# An antibody against a bacterial DUF4288 protein

A tryptophan on a β-strand was the landmark of this site. Around it lay a phenylalanine and several leucines, with a polar loop and a helix nearby. The target was a bacterial DUF4288 domain-containing protein, and the binder was an antibody Fv.

Target sequence: MTWYSASAIFYFEYKDGKQDDYLVWENVYLLEASSVDEARSKAESYARQYEGDSSGTLQLDGRAVTQRYCGLRKLMEARNSICLTEGSLEGAEVTFSKFLVKDRKSLDRLTSGESVEVIYDE

Starting antibody: VH: QVKLQQSGAEFVKAGASVKLSCKTSGYISPNLSIHWVKQSPGQGLEWIGEILPAYSLVNYNQKFKGKATLTVDKSSSTAYMHLNSLTSEDSAVYYCTSMSKSSDSWGQGTTVTVSS VL: DIELTQSPLSLPVSLGDQASISCTSSQSVDDAFGLSTLHWYLQKPGQSPKLLIYTISNRASGVPDRFSGSGSGTDFTLKISRVEAADLGIYFCSQTHLNKVTFGGGTKLEIK

Every structure and binding effect you will meet here was computed, and none was measured at the bench. HC and LC mark the antibody's heavy and light chains, numbered sequentially along each sequence.

At the outset, HC CDR-H2 lay against that tryptophan, target Trp25, and ran alongside the strand carrying target Gln59, while the LC faced the helix. Each mutant was built on the current lead, the best design up to that point, and compared with it.

## CDR-H2 and its neighbours

Benchmarked against the starting design, HC V58P ranked far lower for predicted binding. HC Val58 had made a main-chain hydrogen bond with target Gln59, and the mutant could not be placed reliably. Proline has no amide hydrogen and constrains the backbone, so it probably disrupted this strand pairing.

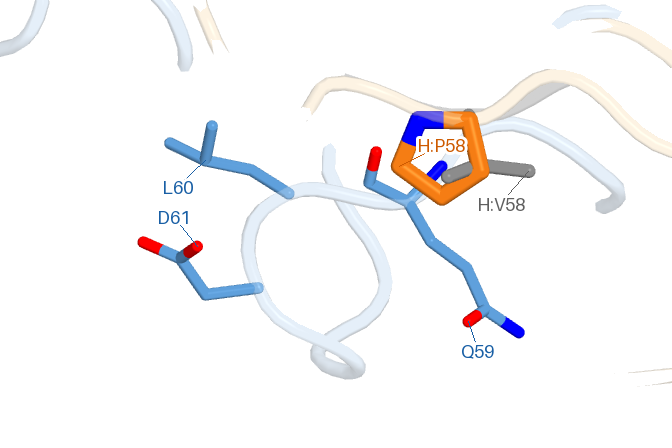
HC V58P, laid onto the earlier pose, near target Gln59, Leu60 and Asp61, with the old side chain gray, the new one orange and the target blue. These views use one predicted model apiece and draw its polar contacts as dashes; the text goes by what most predictions agree on, which may be fewer bonds.

The HC L52M and LC A32L substitutions were together about neutral for predicted affinity. HC Met52 rested on target Trp25 as leucine had, and LC Leu32 met target Gln49 as alanine had. The new hydrophobic side chains found no new partners.

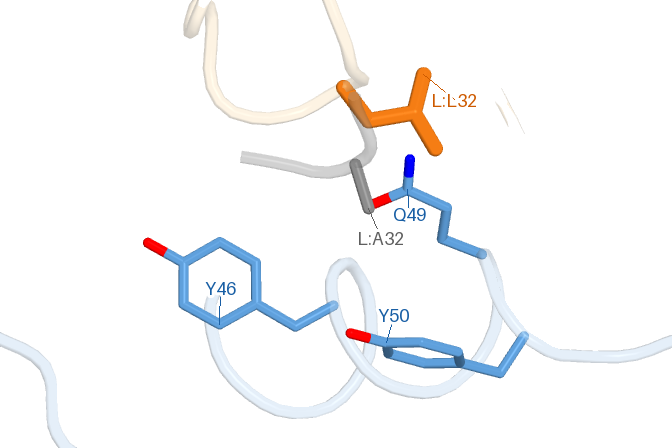
LC A32L beside target Tyr46, Gln49 and Tyr50.

When HC N59L and LC D31N/L98S/K100Y were introduced, the computed verdict was severe impairment, with no trustworthy pose. HC Asn59 and LC Lys100 had both hydrogen-bonded to target Ser54 and Thr57, whereas LC Asp31 and Leu98 only grazed target Gln49. Disturbing those bonds was the likeliest cause, though the substitutions were not separated.

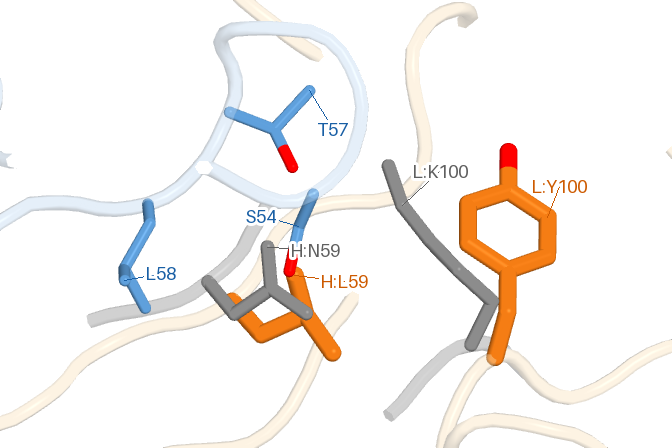
HC N59L and LC K100Y with target Ser54, Thr57 and Leu58.

With HC S56N, the modelled complex seemed more tightly bound. HC Asn56 kept serine's main-chain bond with target Asp61, and its longer amide side chain apparently allowed added hydrogen bonding and packing there. Elsewhere, LC Ala32 reached target Tyr46, and LC Lys100 bonded further with target Ser54. This became the current lead.

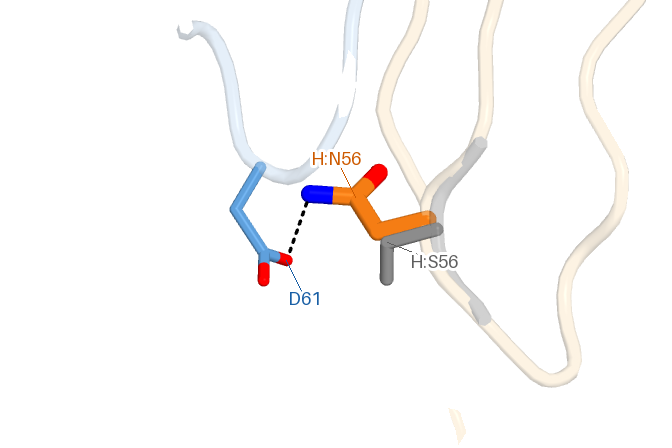
HC S56N next to target Asp61.

The HC V58A mutant showed essentially unchanged predicted binding and was not kept. Alanine preserved the main-chain bond with target Gln59, suggesting that the backbone mattered more here than valine's branches.

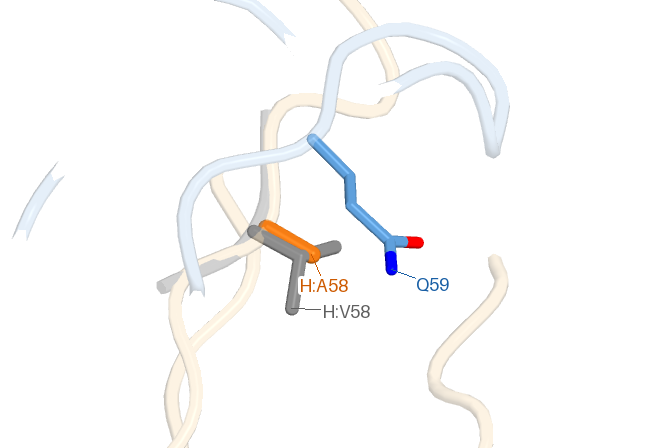
HC V58A opposite target Gln59.

Against the current lead, HC Y55R with LC K100H ranked much lower for computed binding, and its position on the target was uncertain. HC Tyr55 had covered target Leu23 and Trp25, a greasy surface less suited to arginine's charge. Histidine, shorter than lysine, may not have reached target Ser54 and Thr57. Either change could have been responsible.

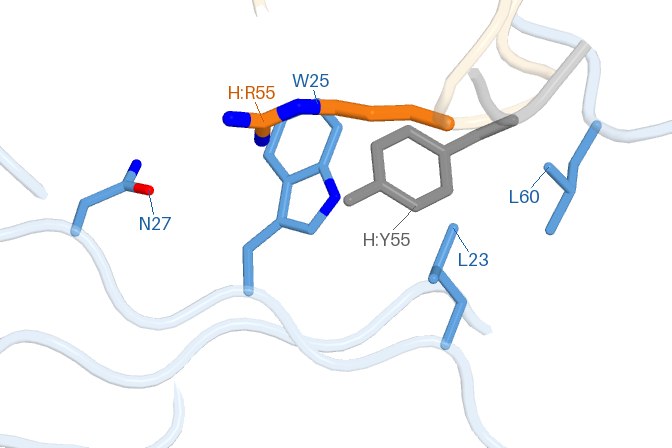
HC Y55R, laid onto the earlier pose, near target Leu23, Trp25 and Leu60.

The HC V58L and LC N99Q substitutions sharply reduced predicted affinity, leaving no dependable pose. HC Val58 had paired with target Gln59, while LC Asn99 merely brushed target Tyr50. Leucine can make the same backbone bond, so the contacts did not explain this loss.

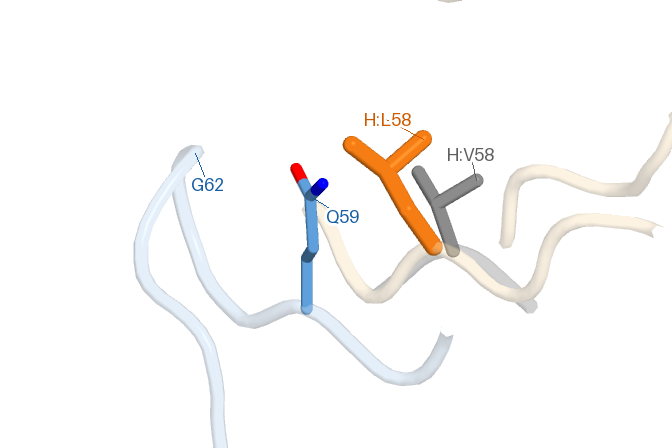
HC V58L near target Gln59 and Gly62.

On introducing HC L57V and LC D31T/L98R/K100L, the prediction was a large impairment. HC Val57 still touched target Phe12 and Trp25 but lost target Leu58 and Leu60, as if too short to fill the patch. LC Leu100 could not replace lysine's hydrogen bonds, and HC Asn59 and Tyr60 also lost bonds to target Thr57. LC Thr31 made no lasting contact, and LC Arg98 gained a bond to the target Gln49 backbone while leaving Tyr50.

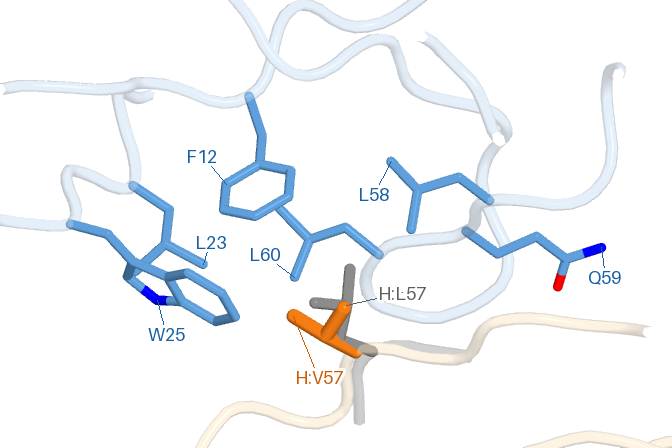
HC L57V among target Phe12, Trp25, Leu58 and Leu60.

## The helix and the polar loop

With LC F33W, the predicted complex seemed about as tightly bound as before. The larger ring kept phenylalanine's contact with target Tyr46 and added target Tyr29, yet the extra packing did not earn it a place in the lead.

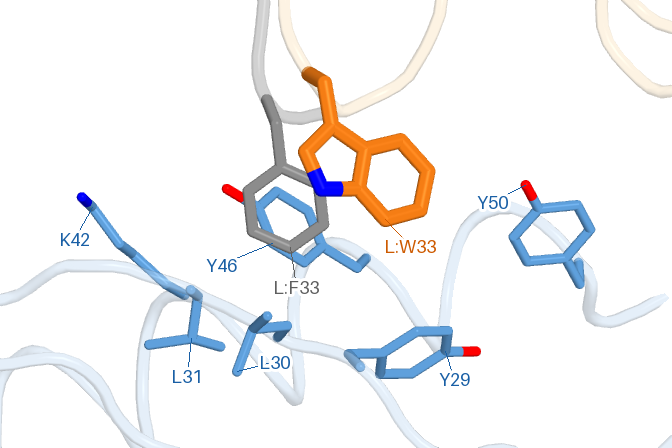
LC F33W near target Tyr29, Tyr46 and Tyr50.

The HC N59H mutant showed poorer predicted binding. Histidine still bonded to target Ser54, but gave up asparagine's bond to target Thr57 and its packing on target Leu58. LC Lys100 also lost its bonds to Ser54 and Thr57, so the ring probably upset a network shared by both chains.

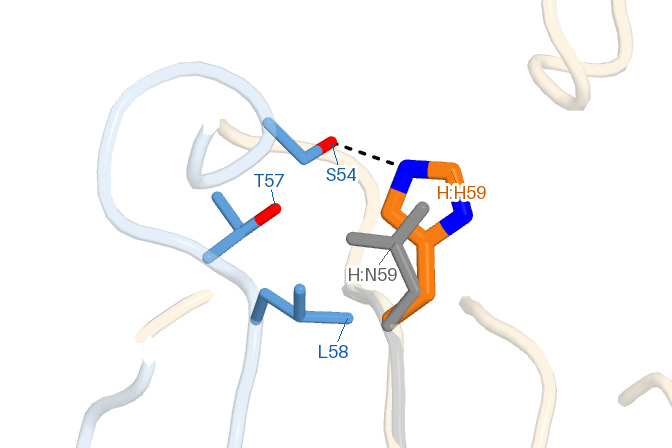
HC N59H with target Ser54, Thr57 and Leu58.

Set beside the current lead, LC V29I/D31P/A32G/L38F ranked about equally for modelled binding and was left behind. LC positions 29 and 38 stayed off the target, and Pro31 lost a glancing contact with target Gln49. LC Gly32 gave up alanine's contacts with target Tyr46 and Gln49, while LC Leu35 gained target Tyr50, perhaps compensating.

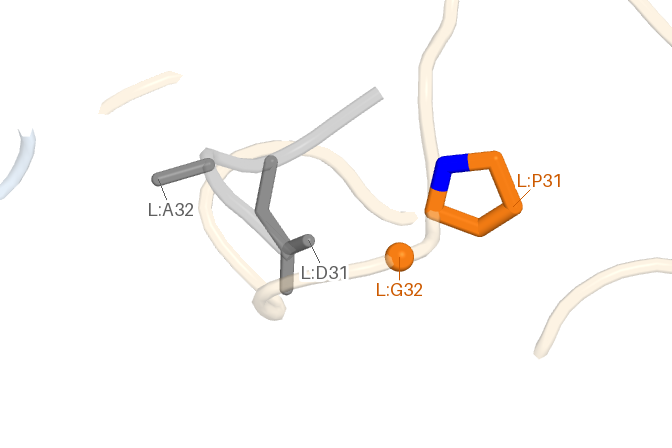
LC A32G and D31P, with the old binder laid onto the new pose and no target residue close enough to draw.

The HC N59D/M99L substitutions enhanced predicted affinity, and both entered the current lead. HC Asp59, shaped much like asparagine, kept the bonds to target Ser54 and Thr57 and the packing on Leu58, although HC Tyr60 lost a main-chain bond with Thr57. A carboxylate may accept hydrogen bonds from those hydroxyls more strongly. HC position 99 had no lasting target contact before or after, but an indirect contribution remained possible.

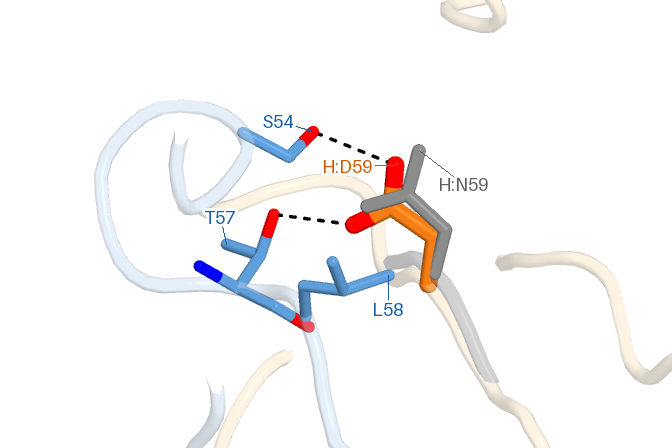
HC N59D with target Ser54, Thr57 and Leu58.

When HC D104S and LC N99A went in, the computed verdict was little change, and the lead stood. HC position 104 stayed away from the target, and LC Ala99 lost only asparagine's faint touch on target Tyr50.

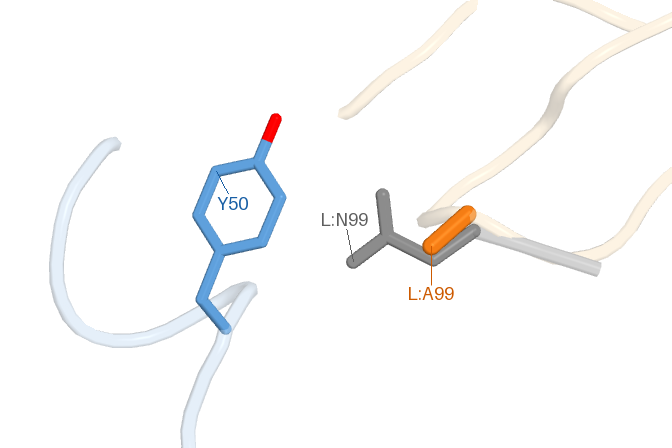
LC N99A near target Tyr50.

## Around the tryptophan

With HC L57G/D59E, the complex was predicted to be far more loosely bound, and no convincing pose emerged. Glycine removed the side chain that had spanned target Phe12, Trp25, Leu58 and Leu60. Glutamate kept aspartate's charge but may have been too long for target Ser54 and Thr57. Their separate costs were unknown.

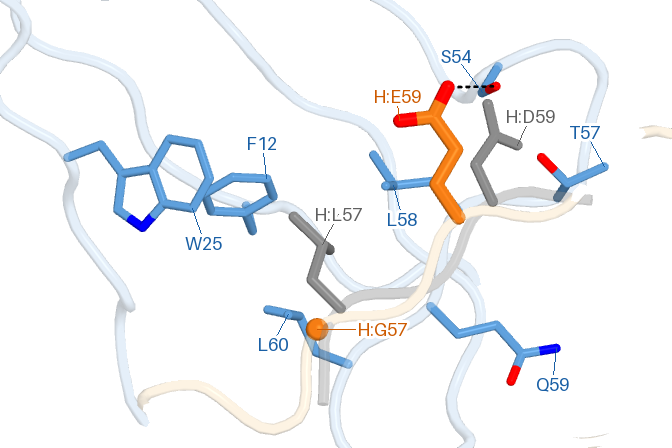
HC L57G/D59E facing target Phe12, Trp25, Ser54, Thr57, Leu58 and Leu60.

The mutant combining HC Y55F/L57R/D59H and LC L98Q showed much poorer predicted binding. HC Phe55 traded target Leu23 for Trp25, and LC Gln98 lost a marginal contact with target Gln49. HC Arg57 bonded to target Gln67, but left Leu60 and brought charge into the hydrophobic patch. HC His59 packed without hydrogen bonding, and LC Lys100 exchanged its bonds to target Ser54 for one to Ser55. As with histidine earlier, the shared network appeared to suffer.

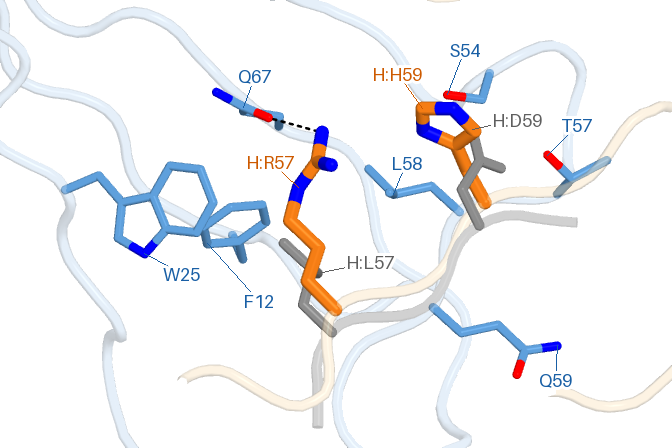
HC L57R/D59H near target Phe12, Trp25, Ser54, Thr57 and Gln67.

Benchmarked against the current lead, HC L52D/V58A/K101R with LC A32G ranked higher for predicted binding and replaced it. HC Asp52 largely withdrew from target Trp25, HC Ala58 kept the main-chain bond with target Gln59, and HC position 101 remained out of contact. LC Gly32 gave up packing on target Gln49 and Tyr50, but LC Phe33 exchanged target Tyr29 for Ser45 and Gln49, and LC Leu35 gained Gln49. CDR-L1 may have settled better against the helix, though no single substitution could take the credit.

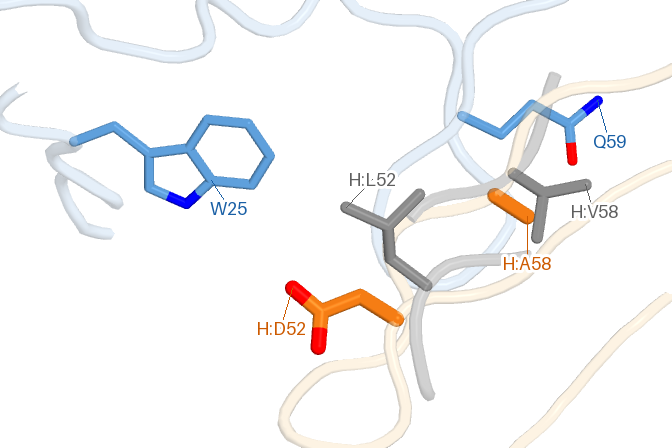
HC L52D/V58A with target Trp25 and Gln59.

## What the target wanted

That mutant was the best overall, carrying HC L52D/S56N/V58A/N59D/M99L/K101R and LC A32G. Its interface was modelled with confidence, and its predicted binding far exceeded that of the starting design.

Final antibody: VH: QVKLQQSGAEFVKAGASVKLSCKTSGYISPNLSIHWVKQSPGQGLEWIGEIDPAYNLADYNQKFKGKATLTVDKSSSTAYMHLNSLTSEDSAVYYCTSLSRSSDSWGQGTTVTVSS VL: DIELTQSPLSLPVSLGDQASISCTSSQSVDDGFGLSTLHWYLQKPGQSPKLLIYTISNRASGVPDRFSGSGSGTDFTLKISRVEAADLGIYFCSQTHLNKVTFGGGTKLEIK

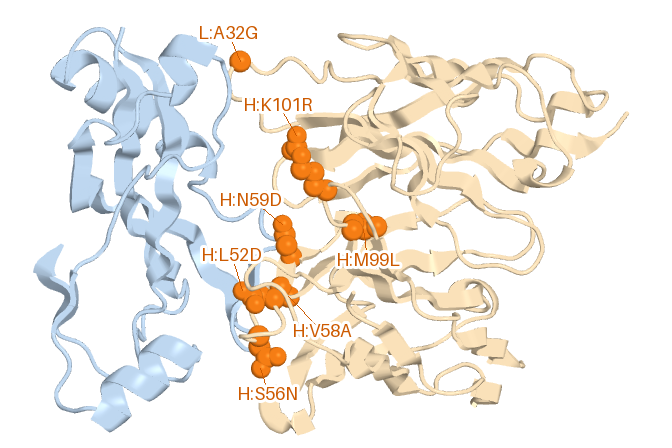
The final complex, with the target pale blue, the antibody pale orange and the changed side chains as orange spheres.

The predictions favored a CDR-H2 that paired with the target's strand and covered its hydrophobic patch. That meant leucine at HC 57 over target Phe12, Trp25, Leu58 and Leu60, asparagine at HC 56 against target Asp61, and valine or alanine at HC 58, bonding through the backbone to target Gln59. HC Tyr55 stayed on target Leu23.

At target Ser54 and Thr57, they favored a short polar side chain at HC 59, aspartate in the best design, partnered by LC Lys100. HC Tyr60, Gln62 and Lys65 added framework contacts nearby. Along the helix, LC Phe33, Leu35 and Leu98 supplied hydrophobic packing, and extra bulk at LC 32 or 33 brought no clear benefit.

The clearest things to avoid were proline at HC 58 and histidine at HC 59. The predictions also argued against shrinking or charging HC Leu57 and against replacing LC Lys100, although those changes were only ever tested alongside others.